Biochemist: This site mixes charged side chains, exposed backbone and greasy patches rich in proline. How does a binder satisfy the polar groups while covering the nonpolar ones?

Structural biologist: That is the problem posed by this endonuclease domain-containing protein from Polymorphobacter. All the structures and effects on binding here come from computation, not experiment.

Biochemist: The target sequence is: MRNDPTKPEAVLWSHLRASQTGYKFRRQSVIEPYIVDFFCPLVGLVVELDGATHRAEQDIRRDDDLLQKGFKVLRFGNAEVSADIDRVLDAIFVTARAMPPRFGPLPHPPAPSPEWEGGQ

The starting nanobody is: QVQLVESGGGLVQAGGSLRLSCAASGFTFSDEPMYWYRQAPGKEREWVAAIDGDEGFKRYADSVKGRFTISRDNAKNTVYLQMNSLKPEDTAVYYCNVLVESRRNTFSDYWGQGTQVTVSA

The two are predicted to dock like this:
């Protein structure tokens, strides 16, 4: 059975996909091993919609793992989205504009110095 | 496989300019945001600039705004960092980075080996 998005999820997506701010979002993205609700690759911003106020231990670990990979998680309740979409959108785009970049580990030591000695 | 190769670093006097290049291969370049980071000796890596794919939307760290310009040439699979009005505190190894959609809607990080920039007083 195809899983339809919740009404708040569909409402938020309609605004995110239409945004002209330059911050493109994807829906249902995989950042291994996680599937995230909305994702802006440019700044590494994850947006999650939760229907409940309780957070399981696994959600806390998940958010910490994503942070260690350089991704920030914003969480909103479905009621929040339904009640005031403009506040939710403002929080998302203010966060995106202010975000520091992702903090992933460097892949290897710096290259040898021929470039800084004029090695062209 | 994804490869990123930085070049264009070197020794320059304060107030001078350099243009860094990052040649990219192994992914659909035009679809992916590209990033510059830098790391000075004894300091943590810091983000410098980002540019979105085909739209070319750009972001800069406050410390480089107005002095650095990121750009891309999608025909050459290359991202550039034009660095003007260089200061000694810009001395660092500069790295390019991409977050690649490795499978449909699945993302992985890749880094280059870096290029040294040294700005003398």
């Amino acid at each position: 059975m195809r899983n339809d998005p919740t009404k708040p999820e569909a409402v938020l997506w309609s605004h995110l996909r239409a945004s002209q701010t330059g911050y493109k979002f994807r829906r249902q993205s995989v950042i291994e091993p996680y599937i995230v609700d909305f994702f802006c690759p440019l700044v590494g911003l994850v947006v999650e919609l939760d229907g409940a106020t309780h957070r399981a231990e696994q959600d806390i670990r998940r958010d910490d793992d994503l942070l260690q990979k350089g991704f920030k998680v914003l969480r909103f309740g479905n009621a929040e989205v339904s009640a005031d979409i403009d506040r939710v959108l403002d929080a998302i785009f203010v966060t995106a504009r202010a975000m520091p970049p992702r903090f992933g580990p460097l892949p290897h030591p710096p290259a040898p110095s021929p470039e800084w000695e004029g090695g062209q | 496989q994804v490869q990123l190769v930085e070049s264009g670093g070197g020794l320059v006097q304060a107030g001078g300019s350099l243009r860094l290049s990052c040649a990219a291969s192994g992914f659909t370049f035009s679809d992916e945001p590209m990033y510059w980071y830098r790391q000075a000796p004894g300091k943590e890596r810091e983000w410098v600039a980002a540019i979105d794919g085909d739209e070319g939307f750009k972001r800069y760290a406050d410390s480089v705004k107005g002095r650095f310009t990121i750009s891309r040439d999608n025909a050459k699979n290359t991202v550039y960092l034009q660095m003007n009005s260089l200061k000694p505190e810009d001395t660092a190894v500069y790295y390019c980075n991409v977050l690649v959609e490795s499978r449909r809607n699945t993302f992985s990080d890749y880094w280059g080996q870096g290029t040294q920039v040294t700005v003398s007083a």

Numbering runs sequentially along each chain, with no antibody scheme, and changes are always in the binder. The first trial is Thr106Ile, in the CDR3 loop, where threonine rests against target Val30.

Structural biologist: It is predicted to destabilize the complex, and no reliable pose emerges. Isoleucine looks a natural partner for valine, but its extra bulk or missing hydroxyl may not suit this loop.

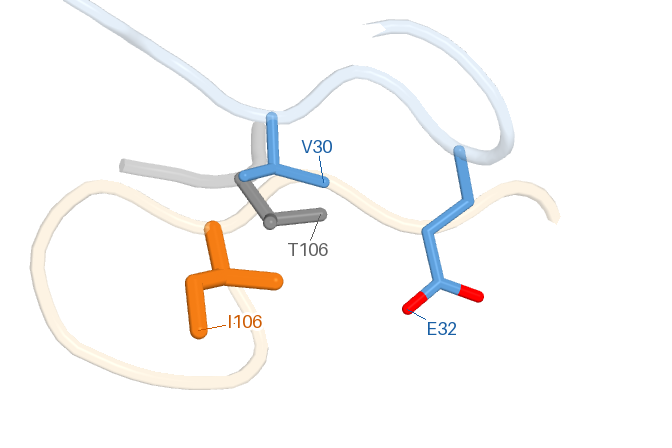
Thr106Ile near target Val30 and Glu32, with the old side chain gray, the new one orange and target residues blue. Each close-up shows one of several predicted models, with close polar atoms joined by dashes; the discussion ignores those that don't recur across predictions.

Biochemist: What about Arg103Lys+Phe107Ala? In CDR3, Arg103 forms a salt bridge with target Glu32. Phe107 lies against target Arg26, Ser29, Phe39 and Pro41, and pairs backbones with Val30.

Structural biologist: The pair is predicted to destabilize the complex, leaving the binder's placement uncertain. Lysine keeps the charge while alanine gives up a whole ring, so I suspect the lost packing, though the effects aren't separated.

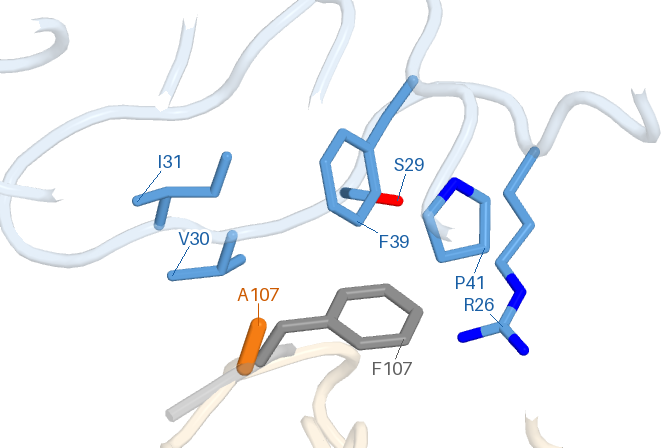
Phe107Ala beside target Arg26, Ser29, Phe39 and Pro41.

Biochemist: And Arg104Ser? That CDR3 arginine has no lasting contact with the target.

Structural biologist: This is predicted to stabilize the complex, and it becomes the running best. Ser104 only grazes target Val30, but the pose shifts. Binder Asp54 gains a salt bridge to target Lys24, Tyr37 meets target Leu106, and Thr106 meets target Glu32. Binder Arg103 loses its salt bridge, and Asn105 its hydrogen bonds to the backbone of target Arg27 and Gln28. Perhaps shedding a bulky, unpaired cation lets the loop settle against this arginine-rich surface.

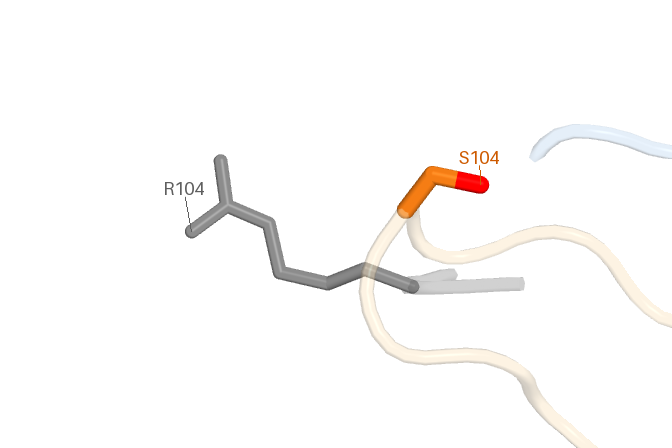
Arg104Ser, with no target residue near enough to be drawn.

Biochemist: With Ser104 in place, take Asn105Ser+Phe107Leu. Both old residues pair backbones with target Val30, and Phe107 also covers the patch around target Phe39.

Structural biologist: The prediction is strong destabilization, with no dependable pose. Leucine is hydrophobic but may be a poor substitute for a flat ring. Serine could also be responsible.

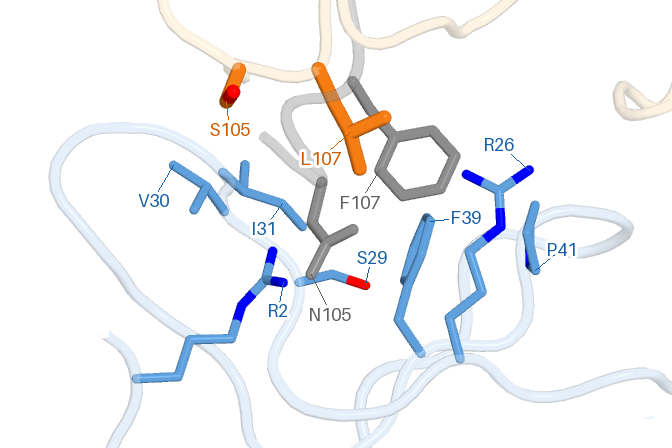
Asn105Ser+Phe107Leu near target Arg26, Ser29, Val30, Phe39 and Pro41.

Biochemist: Tyr35Arg+Phe107Ser changes that ring along with a CDR1 tyrosine, which hydrogen-bonds to the backbone of target Pro41 and lies against Pro101 and Arg102.

Structural biologist: Together they are predicted to destabilize the complex. Arg35 bonds to the backbone of target Pro41 and Leu42 and still touches Pro101, but not Arg102. Ser107 retains only the backbone pairing. New polar contacts appear, including a salt bridge from binder Glu32 to target Arg26, but apparently cannot replace the aromatic packing.

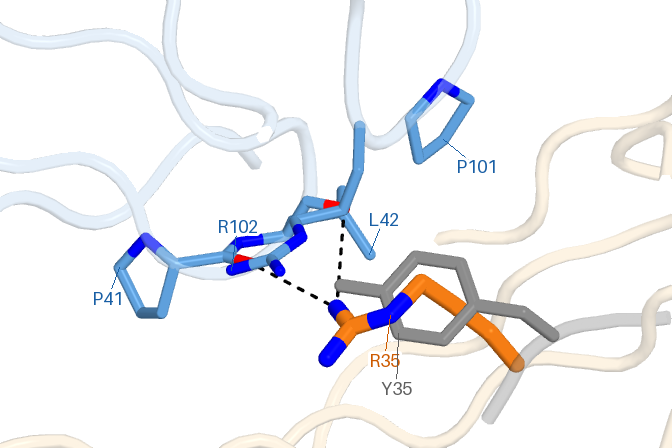
Tyr35Arg among target Pro41, Leu42, Pro101 and Arg102.

Biochemist: Does Asn105Gly matter, when the asparagine's steady contact with target Val30 is through its backbone?

Structural biologist: It is predicted to destabilize the complex. The pairing survives, but binder Thr106 leaves target Glu32, and binder Arg59 loses a hydrogen bond to target Tyr23. Glycine probably loosens the loop, making its bound shape costlier to adopt.

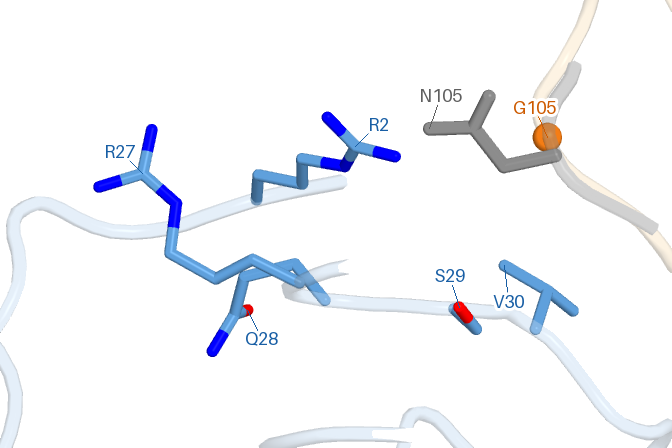
Asn105Gly beside target Arg27, Gln28, Ser29 and Val30.

Biochemist: Consider Asp52Ala+Leu99Lys. Asp52 in CDR2 forms a salt bridge with target Lys24, and Leu99 in CDR3 sits against target Phe39 and Phe71.

Structural biologist: A large destabilization is predicted, and the binder finds no convincing position. Either change could explain it: one removes a charge pair, and the other puts a charge against aromatic rings, where shedding water is likely to be expensive.

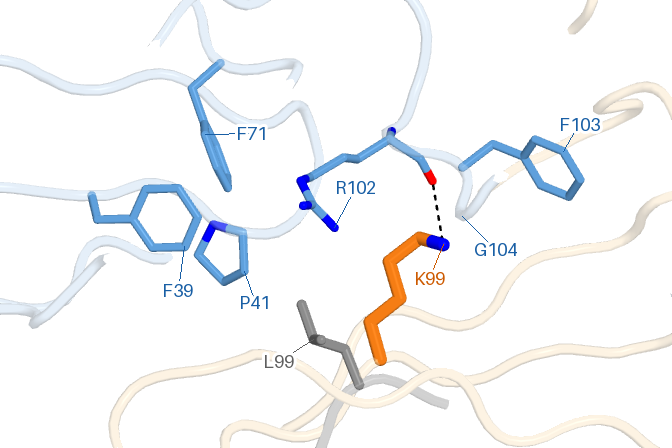
Leu99Lys near target Phe39, Pro41, Phe71 and Arg102.

Biochemist: How about Glu32Gly+Asn105Lys? The binder's Glu32, in CDR1, holds no steady contact, and Asn105 has its backbone pairing with target Val30.

Structural biologist: The combination is predicted to stabilize the complex and becomes the running best. Gly32 makes no steady contact either, Lys105 keeps the pairing, and the salt bridge from binder Asp52 to target Lys24 disappears. The contacts don't explain the gain, and neither change can be credited alone.

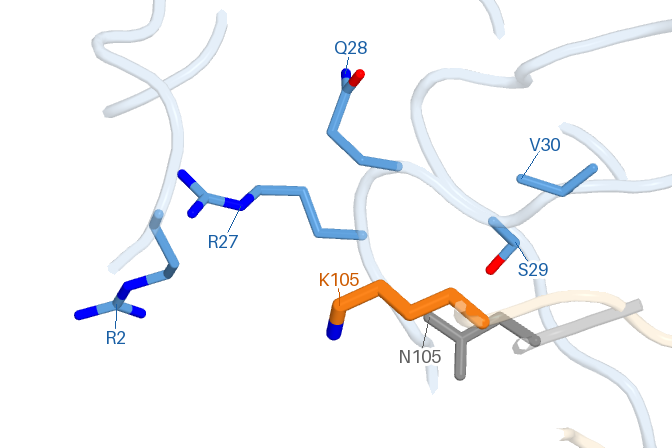
Asn105Lys beside target Arg27, Gln28, Ser29 and Val30.

Biochemist: Carrying both forward, take Ile51Tyr+Asp109Tyr. Ile51 in CDR2 just brushes target Leu42, while Asp109 in CDR3 forms a salt bridge with target Arg102.

Structural biologist: These are predicted to destabilize the complex. The pose moves, Tyr51 finds no steady partner, and Tyr109 only skims target Phe103. Binder Tyr35 gains a hydrogen bond to the backbone of target Leu42, but trading a salt bridge for such light contact is a plausible net cost.

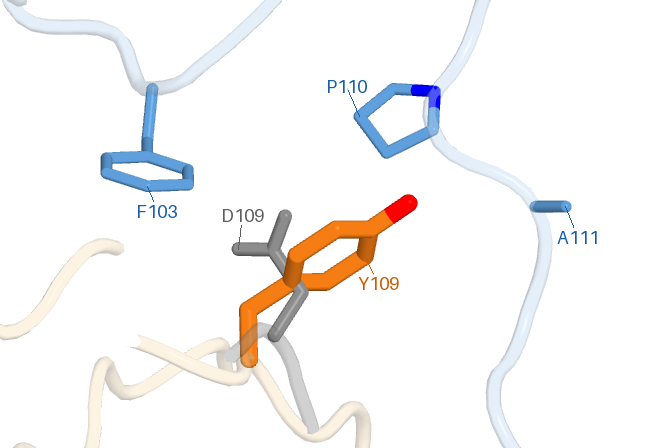
Asp109Tyr near target Phe103 and Pro110, with the old binder laid onto the new pose.

Biochemist: And Lys105Gly by itself, where lysine pairs backbones with target Val30?

Structural biologist: That is predicted to destabilize the complex greatly. The pairing remains, and binder Tyr37 and Arg59 even gain hydrogen bonds, to target Arg102 and the backbone of Arg97. The contacts don't account for the loss, but excess flexibility would fit glycine faring worse than both asparagine and lysine.

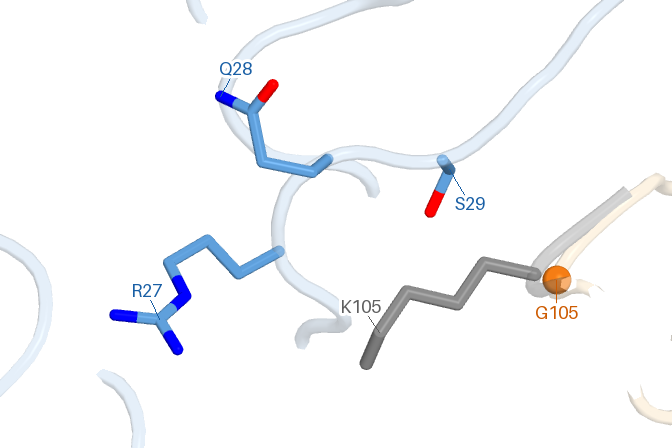
Lys105Gly beside target Arg27, Gln28 and Ser29.

Biochemist: In CDR2, what does Asp52Tyr+Phe57Ser do? Asp52 now lightly touches target Leu42, and Phe57 lies over target Gly22, Tyr23 and Leu42.

Structural biologist: The complex is predicted to be much less stable, with no trustworthy pose. Serine may leave that patch uncovered, tyrosine may crowd it, or both.

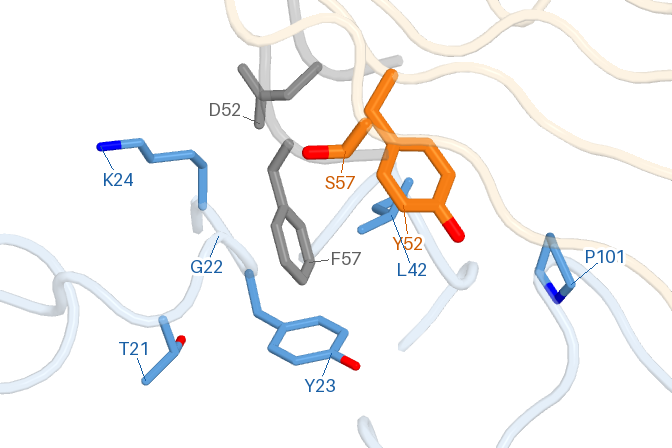
Asp52Tyr+Phe57Ser near target Gly22, Tyr23, Lys24 and Leu42.

Biochemist: Then Lys105Gly+Thr106Ser? Both old residues meet target Val30, lysine through its backbone and threonine by packing.

Structural biologist: Marked destabilization is predicted, although both contacts persist. Glycine alone already carries a large penalty, so this says little about the threonine's methyl group.

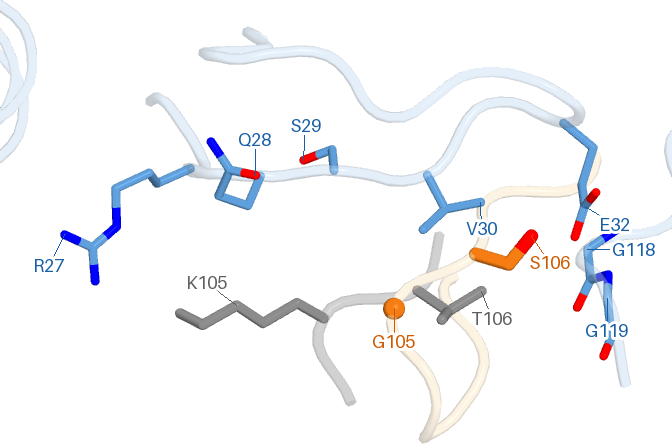
Lys105Gly+Thr106Ser near target Ser29, Val30 and Glu32.

Biochemist: Leu99Phe+Phe107Tyr enlarges both residues that meet target Phe39 and Pro41. Leu99 also touches target Phe71, and Phe107 touches target Arg26 and Ser29.

Structural biologist: This is predicted to destabilize the complex substantially. Phe99 keeps leucine's partners and reaches target Arg102. Tyr107 stays on target Phe39 and Pro41 and hydrogen-bonds to Arg26, but no longer packs against Arg26 or Ser29. The shared patch may lack room for the added bulk, or the hydroxyl may displace the ring.

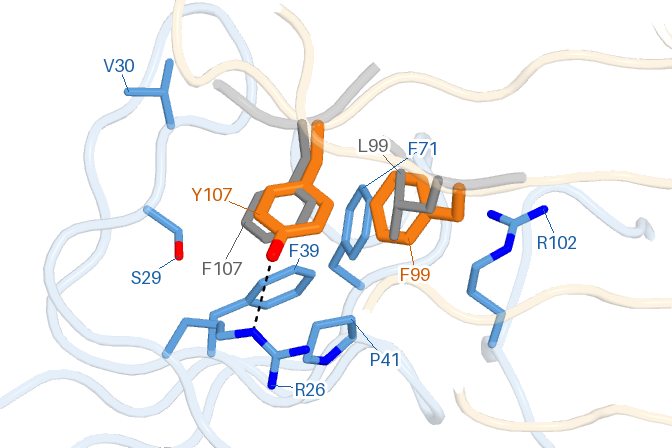
Leu99Phe+Phe107Tyr around target Arg26, Phe39, Pro41 and Phe71.

Biochemist: And Leu99Lys+Phe107Met, on that same patch of target Phe39, Pro41 and Phe71?

Structural biologist: Here the prediction is severe destabilization, without a credible pose. A charge and a flexible thioether probably match the patch poorly. Lys99 has appeared only with other changes, so its share is uncertain.

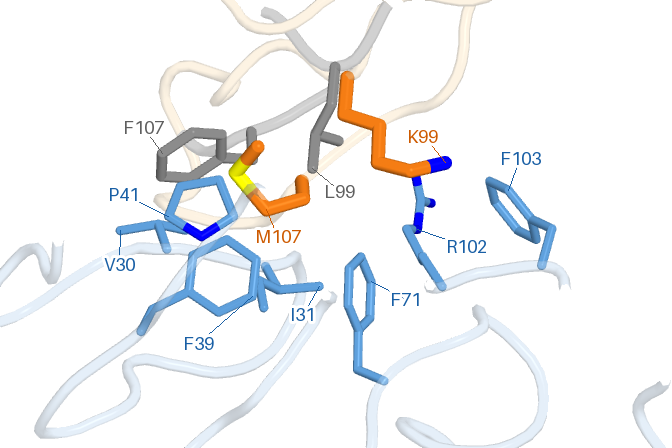
Leu99Lys+Phe107Met near target Phe39, Pro41 and Phe71, with the variant laid onto the earlier design's pose.

Biochemist: What of Phe57Leu+Arg103Ser? Phe57 covers target Gly22, Tyr23 and Leu42, while Arg103 now lacks a steady partner.

Structural biologist: The pair is predicted to stabilize the complex, giving a new running best. Leu57 covers the same residues, and Ser103 has no steady contact. Binder Arg45 and Arg59 gain hydrogen bonds to the backbone of target Leu106 and Arg97, respectively, and binder Tyr95 meets target Pro109. Leucine may fit more easily, or removing another unpaired arginine may help.

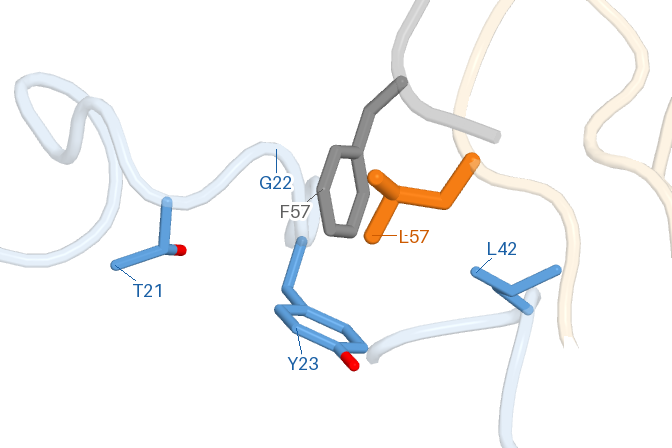
Phe57Leu against target Gly22, Tyr23 and Leu42.

Biochemist: From that design, take Ser104Arg+Lys105Gly. Ser104 grazes target Val30, and Lys105 hydrogen-bonds to the backbones of target Arg27 and Val30.

Structural biologist: They are predicted to destabilize the complex sharply. Arg104 merely brushes target Val30, and Gly105 keeps the pairing but not the bond to target Arg27. Binder Arg45 loses its bond to target Leu106, and Trp111 leaves target Pro109. Earlier trials disfavor each incoming residue separately, so both may contribute.

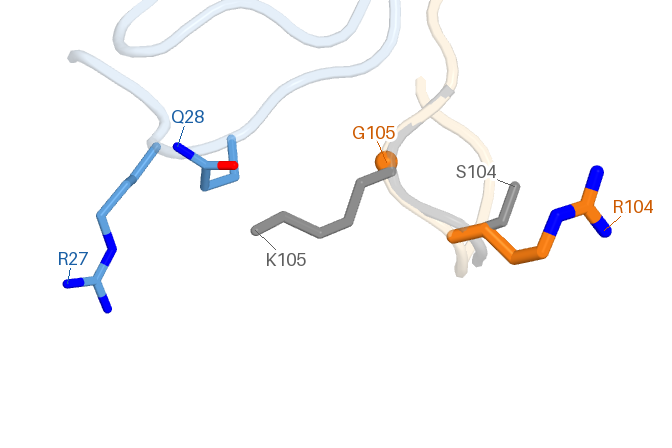
Ser104Arg+Lys105Gly near target Arg27 and Gln28.

Biochemist: And Glu101Trp? That CDR3 glutamate forms a salt bridge with target Arg26.

Structural biologist: It is predicted to destabilize the complex heavily, and no clear pose remains. Tryptophan can stack on arginine, but here the lost charge pair, the added bulk or both seem to outweigh that possibility.

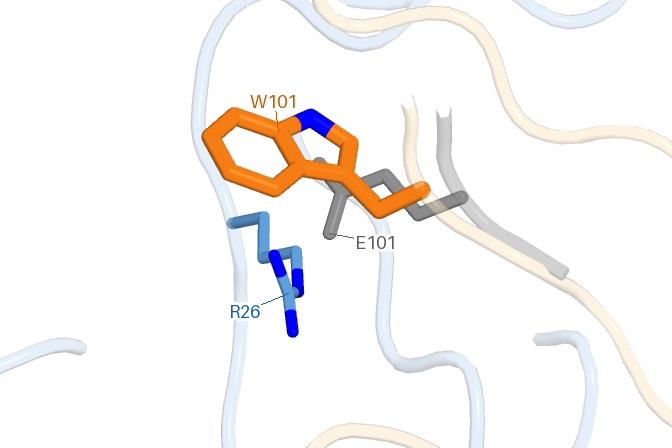
Glu101Trp beside target Arg26.

Biochemist: Which design is best overall?

Structural biologist: The one carrying Glu32Gly+Phe57Leu+Arg103Ser+Arg104Ser+Asn105Lys. Its complex is predicted to be far more stable than the starting one, with moderate confidence in the interface.

Its sequence is: QVQLVESGGGLVQAGGSLRLSCAASGFTFSDGPMYWYRQAPGKEREWVAAIDGDEGLKRYADSVKGRFTISRDNAKNTVYLQMNSLKPEDTAVYYCNVLVESSSKTFSDYWGQGTQVTVSA

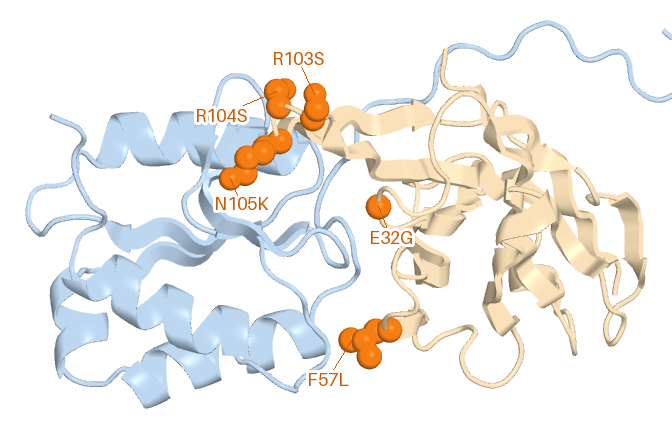
The whole final complex, with the target pale blue, the binder pale orange and side chains that differ from the start as orange spheres.

Biochemist: So what does this target want from a binder?

Structural biologist: The predictions favor closely fitted hydrophobic side chains flanked by matched charges. Binder Leu99 and Phe107 cover the patch around target Phe39 and Pro41, and Leu57 covers target Gly22, Tyr23 and Leu42, although those positions were only varied in pairs of changes. Acidic Glu101 and Asp109 meet target Arg26 and Arg102. Binder positions 105 and 107 pair backbones with target Val30, with lysine preferred to glycine at 105 and threonine to isoleucine at 106.

Around that center, binder Tyr35 and Arg59 bond to exposed target backbone, while framework Tyr37, Arg45, Trp47, Tyr95 and Trp111 hold the target's proline-rich tail. Small, neutral serines appear to suit binder positions 103 and 104.

The predictions argue against glycine at 105, unpaired arginine at 104, swapping the salt-bridging acids for aromatics, and shrinking, enlarging or charging the Leu99 and Phe107 pair, even when new hydrogen bonds appear in return.